Biochemist: The target is a DUF4286 family protein from Bacteroidales, possibly just one domain of it: MIILNTSFHVHVSLDEHFKTWVRNVYIPEALASGKLASPRFAALLIEVQEDCVSYAVSFEAATAEDAVEWHDNIGARLRAILHQRFGEGVVFFTTYMENLSLK

The starting binder is this nanobody: QWQLVESGGGLVQAGGSLRLSCTASGFTLSDYAVGWYRQTAGNEREWVAFIAKDGYTSYADSVKGRFTISRDNAKNTVYLQMNSLKPEDTAVYYCAAVLVREDYYEMYWGQGTPVTVSS

A model of the two together, with the target as the first chain:
């Protein structure tokens, strides 16, 4: 089971608009893809960058191929929209992780 | 009791058109994002189109330019207009409604409507 995580660093002036977009567009379209499940939307409790709020949006995928395919297709389109709407006020970084057993 | 119901499927010749409907009862669909999917026997469901609450739309590459998703909130319905249909579009079509809140999400599926495109 693969975790697809994207961290976003968002200028405080864009914070509410960004959160609205994540809830109304980003997460719903990811879930609607049928390749991603179990969304998490969390704020980072530490200040990573001055005048920014940081978020993690993550999903589970059955395989790394599914996660990469979504990221490179639907995800790329969403990030292009993000850039068009928010410009340099939102930056992001994506990490692929394998969920390891605790036993 | 809430549900999503797809309709408008059927048999059509290649090059033809169909309009699928996804109608909600028991809840207000205008609060939800809606996706269309299709599935052929023995395969996983394939995403086709998406419309967000605010009207943003997106499409799979295989249908871009031929299919149009739209919303009629007065009728509590989302449509998929399918033009220039190909035999490859033959599938059972499903709609799904998604609502994401601060601390939970809801997802509802329709039962599916079959579409057959003959050559």
């Amino acid at each position: 089971m693969i975790i697809l995580n994207t961290s976003f660093h968002v200028h405080v002036s864009l914070d509410e608009h960004f959160k609205t977009w994540v809830r109304n567009v980003y997460i719903p379209e990811a879930l609607a893809s049928g390749k991603l499940a179990s969304p998490r939307f969390a704020a980072l409790l530490i200040e990573v960058q001055e005048d920014c709020v940081s978020y993690a949006v993550s999903f589970e995928a059955a395989t790394a191929e599914d996660a990469v395919e979504w990221h490179d297709n639907i995800g790329a389109r969403l990030r292009a929209i993000l850039h068009q709407r928010f410009g340099e006020g939102v930056v992001f970084f994506t990490t692929y992780m394998e969920n390891l057993s605790l036993k | 009791q809430w549900q999503l119901v797809e309709s408008g499927g059927g048999l059509v010749q290649a090059g033809g058109s169909l309009r699928l409907s996804c109608t909600a009862s028991g809840f207000t669909l205008s609060d939800y994002a809606v996706g269309w999917y299709r599935q052929t026997a023995g395969n996983e469901r394939e995403w086709v189109a998406f419309i967000a609450k605010d009207g943003y739309t997106s499409y799979a590459d295989s249908v871009k330019g031929r299919f149009t998703i739209s919303r009629d909130n007065a009728k509590n319905t989302v449509y998929l207009q399918m033009n220039s249909l190909k035999p490859e579009d033959t599938a059972v079509y499903y709609c799904a409604a998604v609502l994401v809140r601060e601390d939970y999400y809801e997802m509802y599926w329709g039962q599916g409507t079959p579409v057959t495109v003959s050559s």

Where do the two meet?

Structural biologist: On a mostly helical surface of the target, running from R23 to S33 and taking in I74, R77, L78, I81 and R85, plus the loop residues S38 and P39. Numbering is sequential along each chain, so it follows no antibody scheme. The structures and all effects on binding are a prediction model's presumably sensible estimates, and none is measured.

Biochemist: What does E102M do in the binder's CDR3?

Structural biologist: It underperforms the starting design in silico. E102 lies against the target's R23, whereas the methionine variant cannot be placed on the target with confidence. An acidic side chain may suit that arginine better than a hydrophobic one, although no salt bridge is modelled.

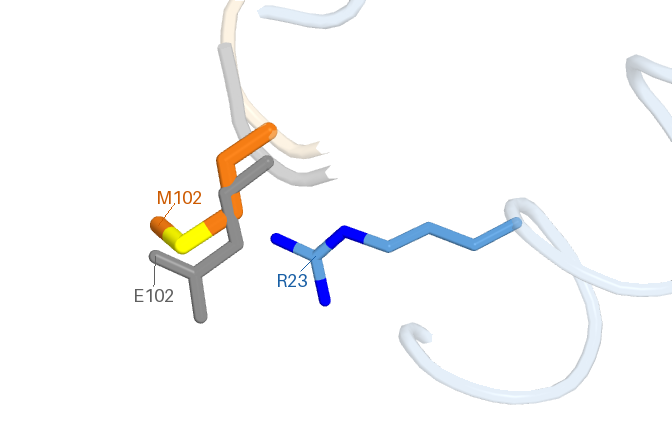
E102M beside the target's R23, with the old side chain in gray, the new one in orange and the target in blue. These views use one predicted model apiece and draw its polar contacts as dashes; the discussion ignores those that don't recur across predictions.

Biochemist: And S58R, in CDR2?

Structural biologist: That is predicted to destabilize the complex. The serine hydrogen-bonds to the target's E29, and with arginine no reliable arrangement emerges. Arginine might seem a good partner for a glutamate, but the target's R77 is also nearby, so repulsion or crowding could outweigh the attraction.

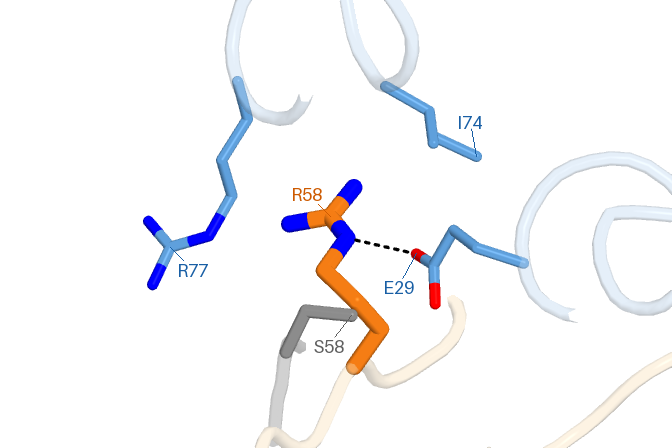
S58R with the target's E29, I74 and R77.

Biochemist: How does A33V fare in CDR1?

Structural biologist: It scores below the start. A33 rests against the target's P28, and the valine variant's position is uncertain. Perhaps the space beside the proline ring accepts a methyl group more easily than a branched side chain.

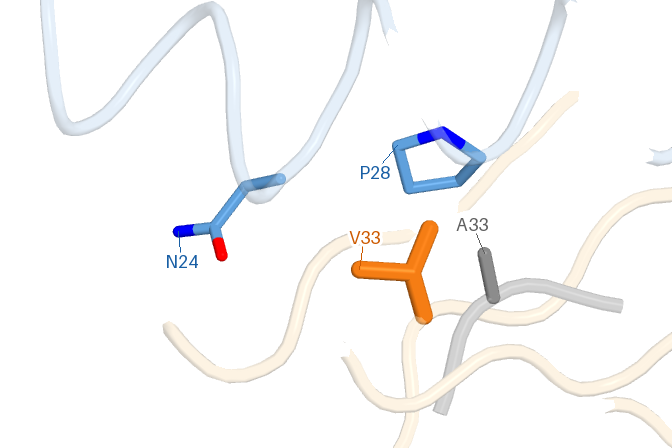
A33V with the target's N24 and P28.

Biochemist: What about Y105R in CDR3?

Structural biologist: The mutation is computed to be unfavorable. The tyrosine covers the target's L31 and P39, two nonpolar side chains well suited to an aromatic ring. A flexible, charged arginine presumably matches them less well, though there is no dependable model of its contacts.

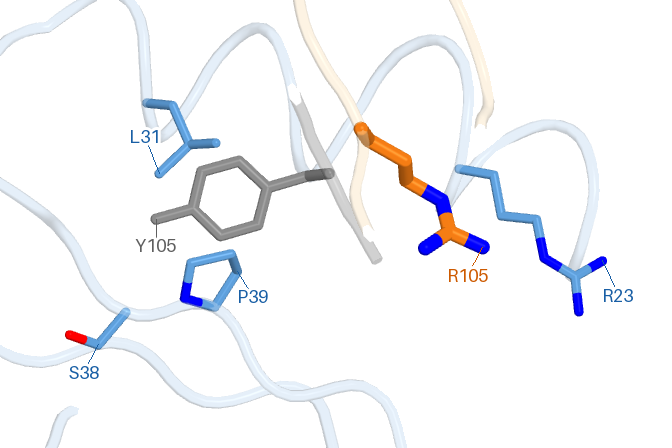
Y105R with the target's R23, L31, S38 and P39.

Biochemist: Back at binder position 102, what does E102H give?

Structural biologist: It is predicted to diminish binding, so the start remains the incumbent. Where glutamate meets the target's R23, histidine leaves the complex poorly defined. Both histidine and methionine remove the negative charge, which fits a preference for an acid here without proving it.

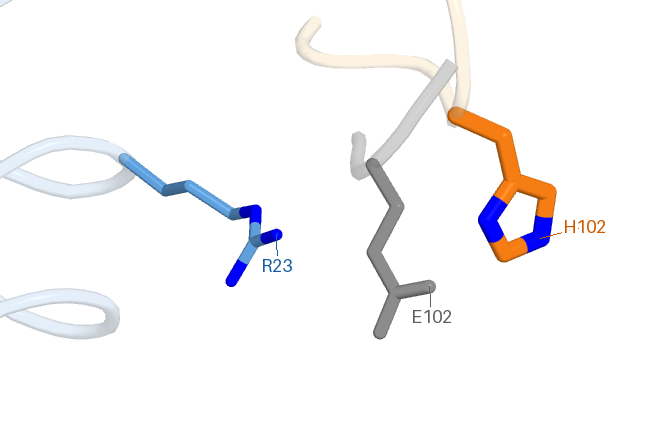
E102H laid onto the earlier design's pose, beside the target's R23.

Biochemist: What happens with K53S in CDR2?

Structural biologist: This variant outperforms the start in silico and becomes the incumbent. Lysine and serine both only graze the target's N24, and elsewhere the binder's Y37 loses its packing against the target's S33, so the contacts do not explain the gain. Possibly a long, charged side chain is a burden where it has so little to do.

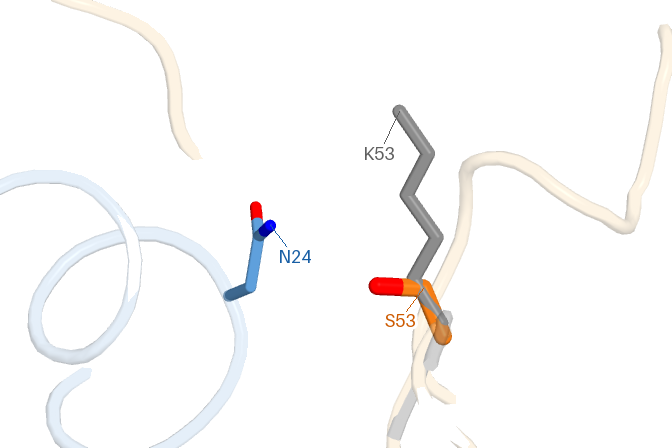
K53S beside the target's N24.

Biochemist: With that serine carried forward, how does S53R compare?

Structural biologist: It scores far below the incumbent. The serine's light contact with the target's N24 gives way to a complex that cannot be modelled reliably. Arginine restores length and positive charge, and either could be responsible.

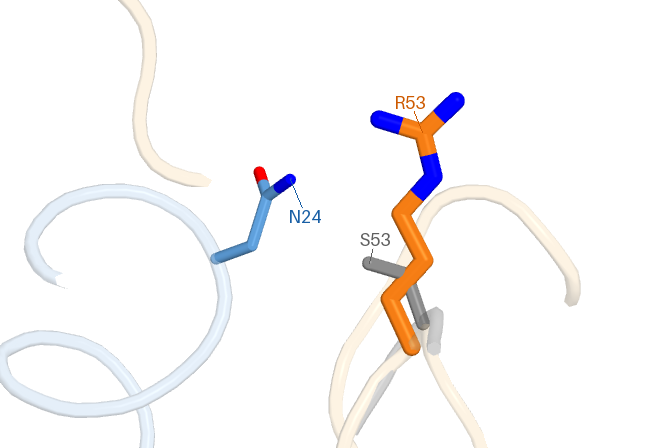
S53R beside the target's N24.

Biochemist: And the opposite charge, S53D?

Structural biologist: That is computed to be strongly unfavorable too. With aspartate replacing serine next to the target's N24, the binder finds no convincing placement. Positive charge alone therefore cannot account for this position's behavior; it may disfavor either charge, or anything larger than serine.

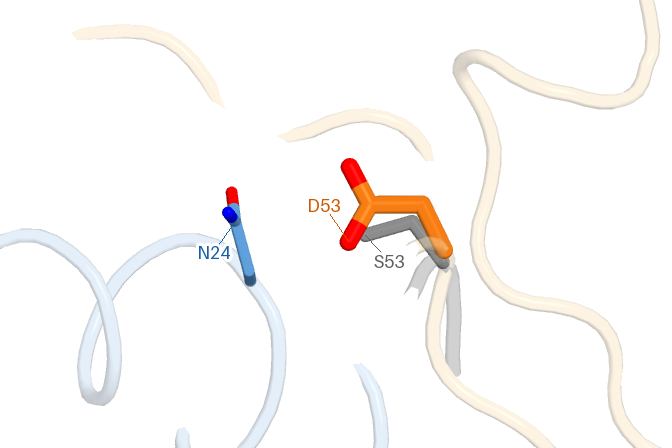
S53D beside the target's N24.

Biochemist: What does V100I do in CDR3?

Structural biologist: It is predicted to destabilize the complex greatly. V100 nestles among the target's R23, I27 and P28, while the isoleucine variant has no trustworthy fit. Isoleucine keeps the hydrophobic, branched character and adds just one carbon, which suggests that valine already fills the space.

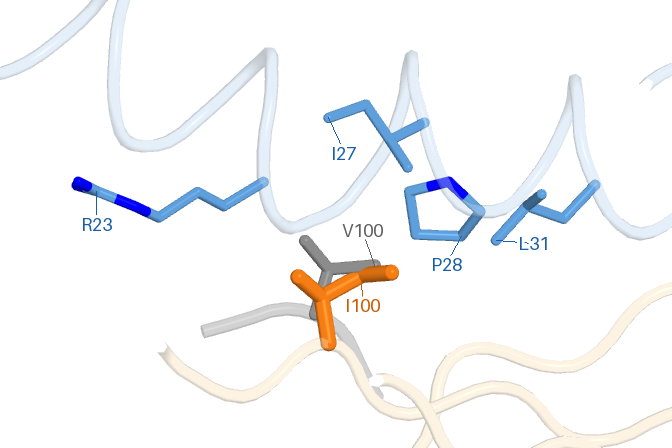
V100I with the target's R23, I27, P28 and L31.

Biochemist: And V98M, in the same loop?

Structural biologist: It underperforms the incumbent by a wide margin in silico. V98 sits against the target's P28, and with methionine the docking becomes uncertain. A compact, fairly rigid valine may fit against the proline better than a longer, flexible chain does.

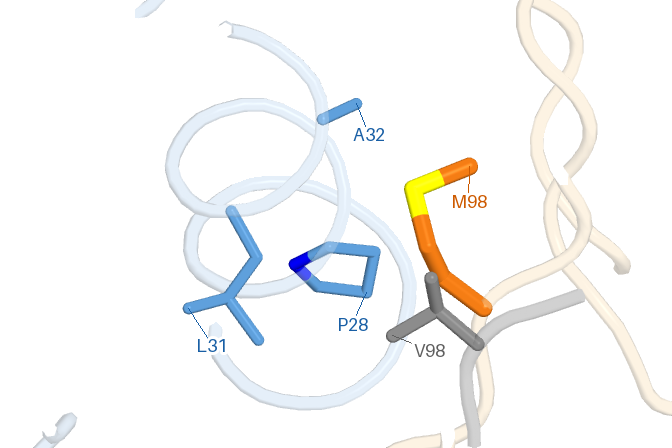
V98M with the target's P28, L31 and A32.

Biochemist: Returning to CDR2, what about S53Y?

Structural biologist: Predicted binding is sharply diminished. Serine brushes the target's N24, but the tyrosine variant yields no credible structure of the complex. Tyrosine is uncharged, so size is the simplest inference covering lysine, arginine, aspartate and tyrosine: all are larger than serine and all score below it.

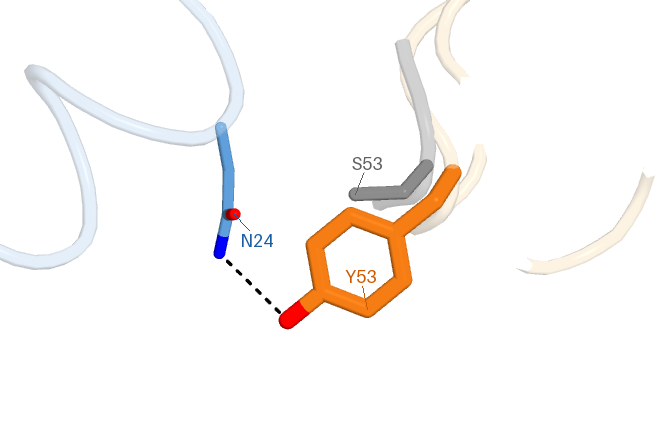
S53Y beside the target's N24.

Biochemist: How does F50L, also in CDR2, turn out?

Structural biologist: It is computed to be highly unfavorable, and the K53S design stays the incumbent. The F50 ring spans the target's P28, E29 and A32, and the leucine variant's binding mode is unresolved. Leucine is hydrophobic too, but probably cannot replace a broad, flat face laid along a helix.

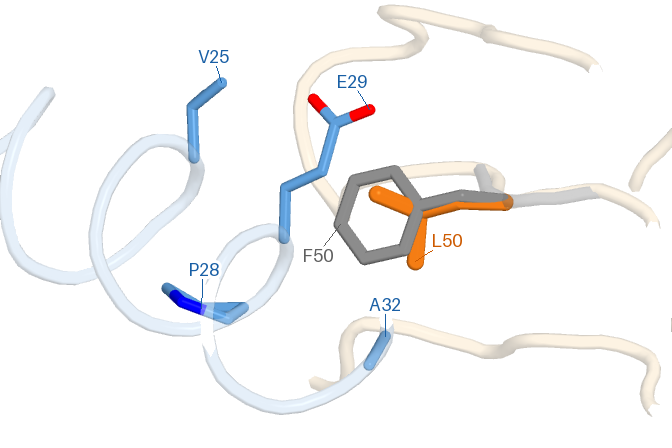
F50L laid onto the earlier design's pose, with the target's V25, P28, E29 and A32.

Biochemist: What does S58D do?

Structural biologist: It is predicted to stabilize the complex greatly, making K53S/S58D the incumbent. The serine's hydrogen bond to the target's E29 goes, and the aspartate forms a salt bridge with the target's R77 while touching both residues. The binder's A52 also gains contact with the target's V25. The new carboxylate does sit close to the like charge of E29, but the salt bridge and added packing apparently outweigh that cost. Pairing with R77 would also fit the poor showing of arginine at this position.

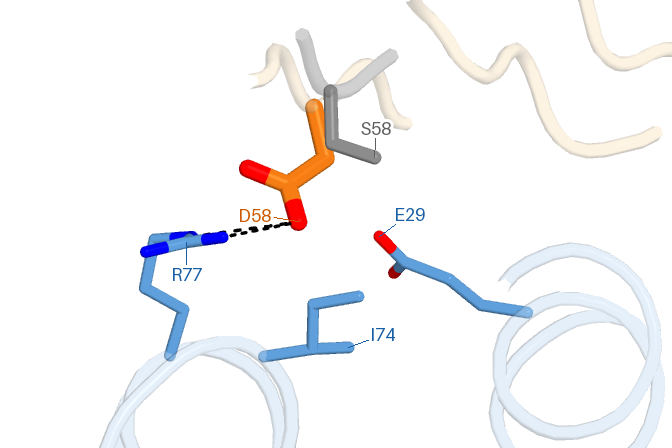
S58D with the target's E29, I74 and R77.

Biochemist: From there, what about D58Q?

Structural biologist: The variant scores far below the incumbent. Glutamine is neutral and longer, so it cannot keep the aspartate's salt bridge to the target's R77, and its own contacts cannot be assigned with confidence. Charge and length change together, so this variant does not separate them.

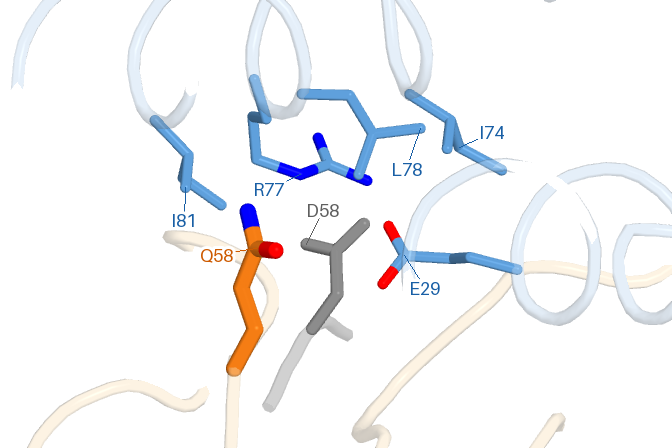
D58Q with the target's E29, I74, R77, L78 and I81.

Biochemist: And D58N?

Structural biologist: It also underperforms heavily in silico. Asparagine stays against the target's E29 and R77 and hydrogen-bonds to both, and the binder's Y56 gains a hydrogen bond to that same E29. What is missing is the salt bridge. Since asparagine is nearly the same shape as aspartate, the negative charge seems to matter more here than the extra hydrogen bonds.

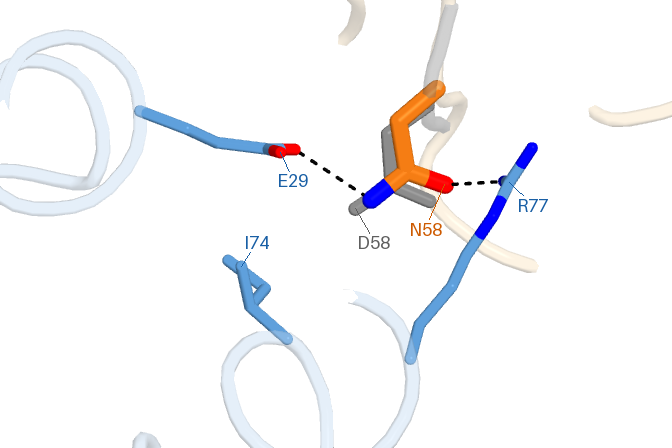
D58N with the target's E29, I74 and R77.

Biochemist: What is the effect of Y56N in CDR2?

Structural biologist: It is predicted to diminish binding severely. Y56 lies across the target's V25, L78 and I81, whereas asparagine only just reaches the target's R85. The binder's F50 and A52 also lose contact with the target's A32 and V25, respectively. In exchange, the binder's V98 meets the target's A32, and its E44 forms a salt bridge with the target's K35 while nearing the like-charged target residue D66. That pattern suggests the binder shifts once the ring no longer covers the hydrophobic patch.

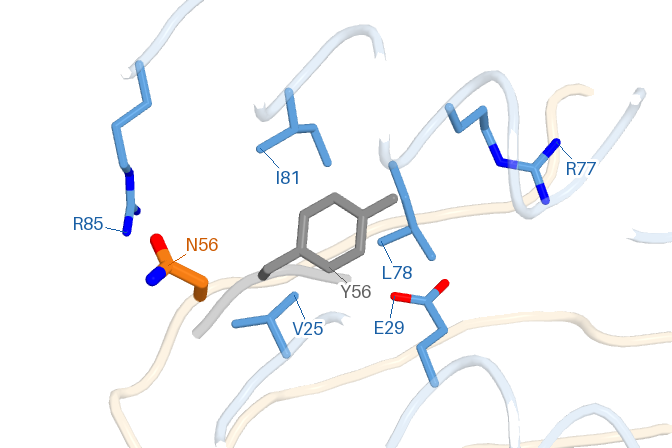
Y56N with the target's V25, E29, R77, L78, I81 and R85.

Biochemist: Which design ranks highest overall?

Structural biologist: The K53S/S58D variant, which scores far above the start and has an interface predicted with moderate confidence. Its sequence is: QWQLVESGGGLVQAGGSLRLSCTASGFTLSDYAVGWYRQTAGNEREWVAFIASDGYTDYADSVKGRFTISRDNAKNTVYLQMNSLKPEDTAVYYCAAVLVREDYYEMYWGQGTPVTVSS

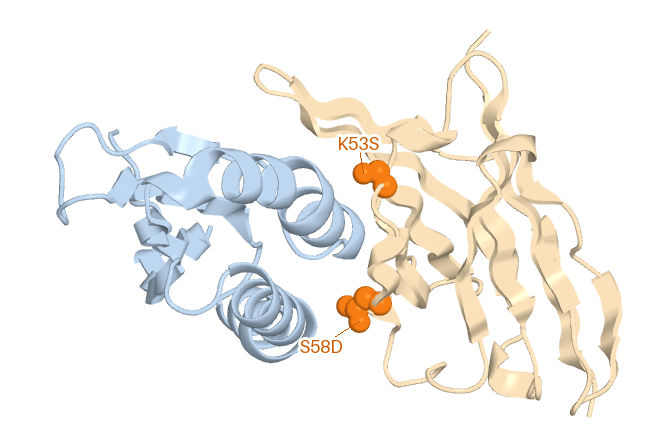
The whole final complex, with the target in pale blue, the binder in pale orange and the K53S/S58D side chains as orange spheres.

Biochemist: So what does this target want from a binder?

Structural biologist: The predictions favor closely fitted nonpolar contacts with a well-placed charge beside them. On the binder, that means aromatic rings at F50, Y56 and Y105, covering the target's helix around P28, its V25, L78 and I81 patch, and its L31 and P39, respectively. The binder's A33, V98 and V100 gather around that same P28 and appear best kept compact. Binder position 58 favors aspartate, paired with the target's R77, position 102 favors glutamate by the target's R23, and position 53 favors a small serine.

The final model also has the binder's Y37 hydrogen-bonded to the target's A32 backbone, its W47 against the target's I74, and its D54 in a salt bridge with the target's R85, though no variant tests these. The predictions argue against enlarging the small side chains, replacing the tested rings, or removing the negative charge at binder positions 58 and 102, even when the mutation looks conservative.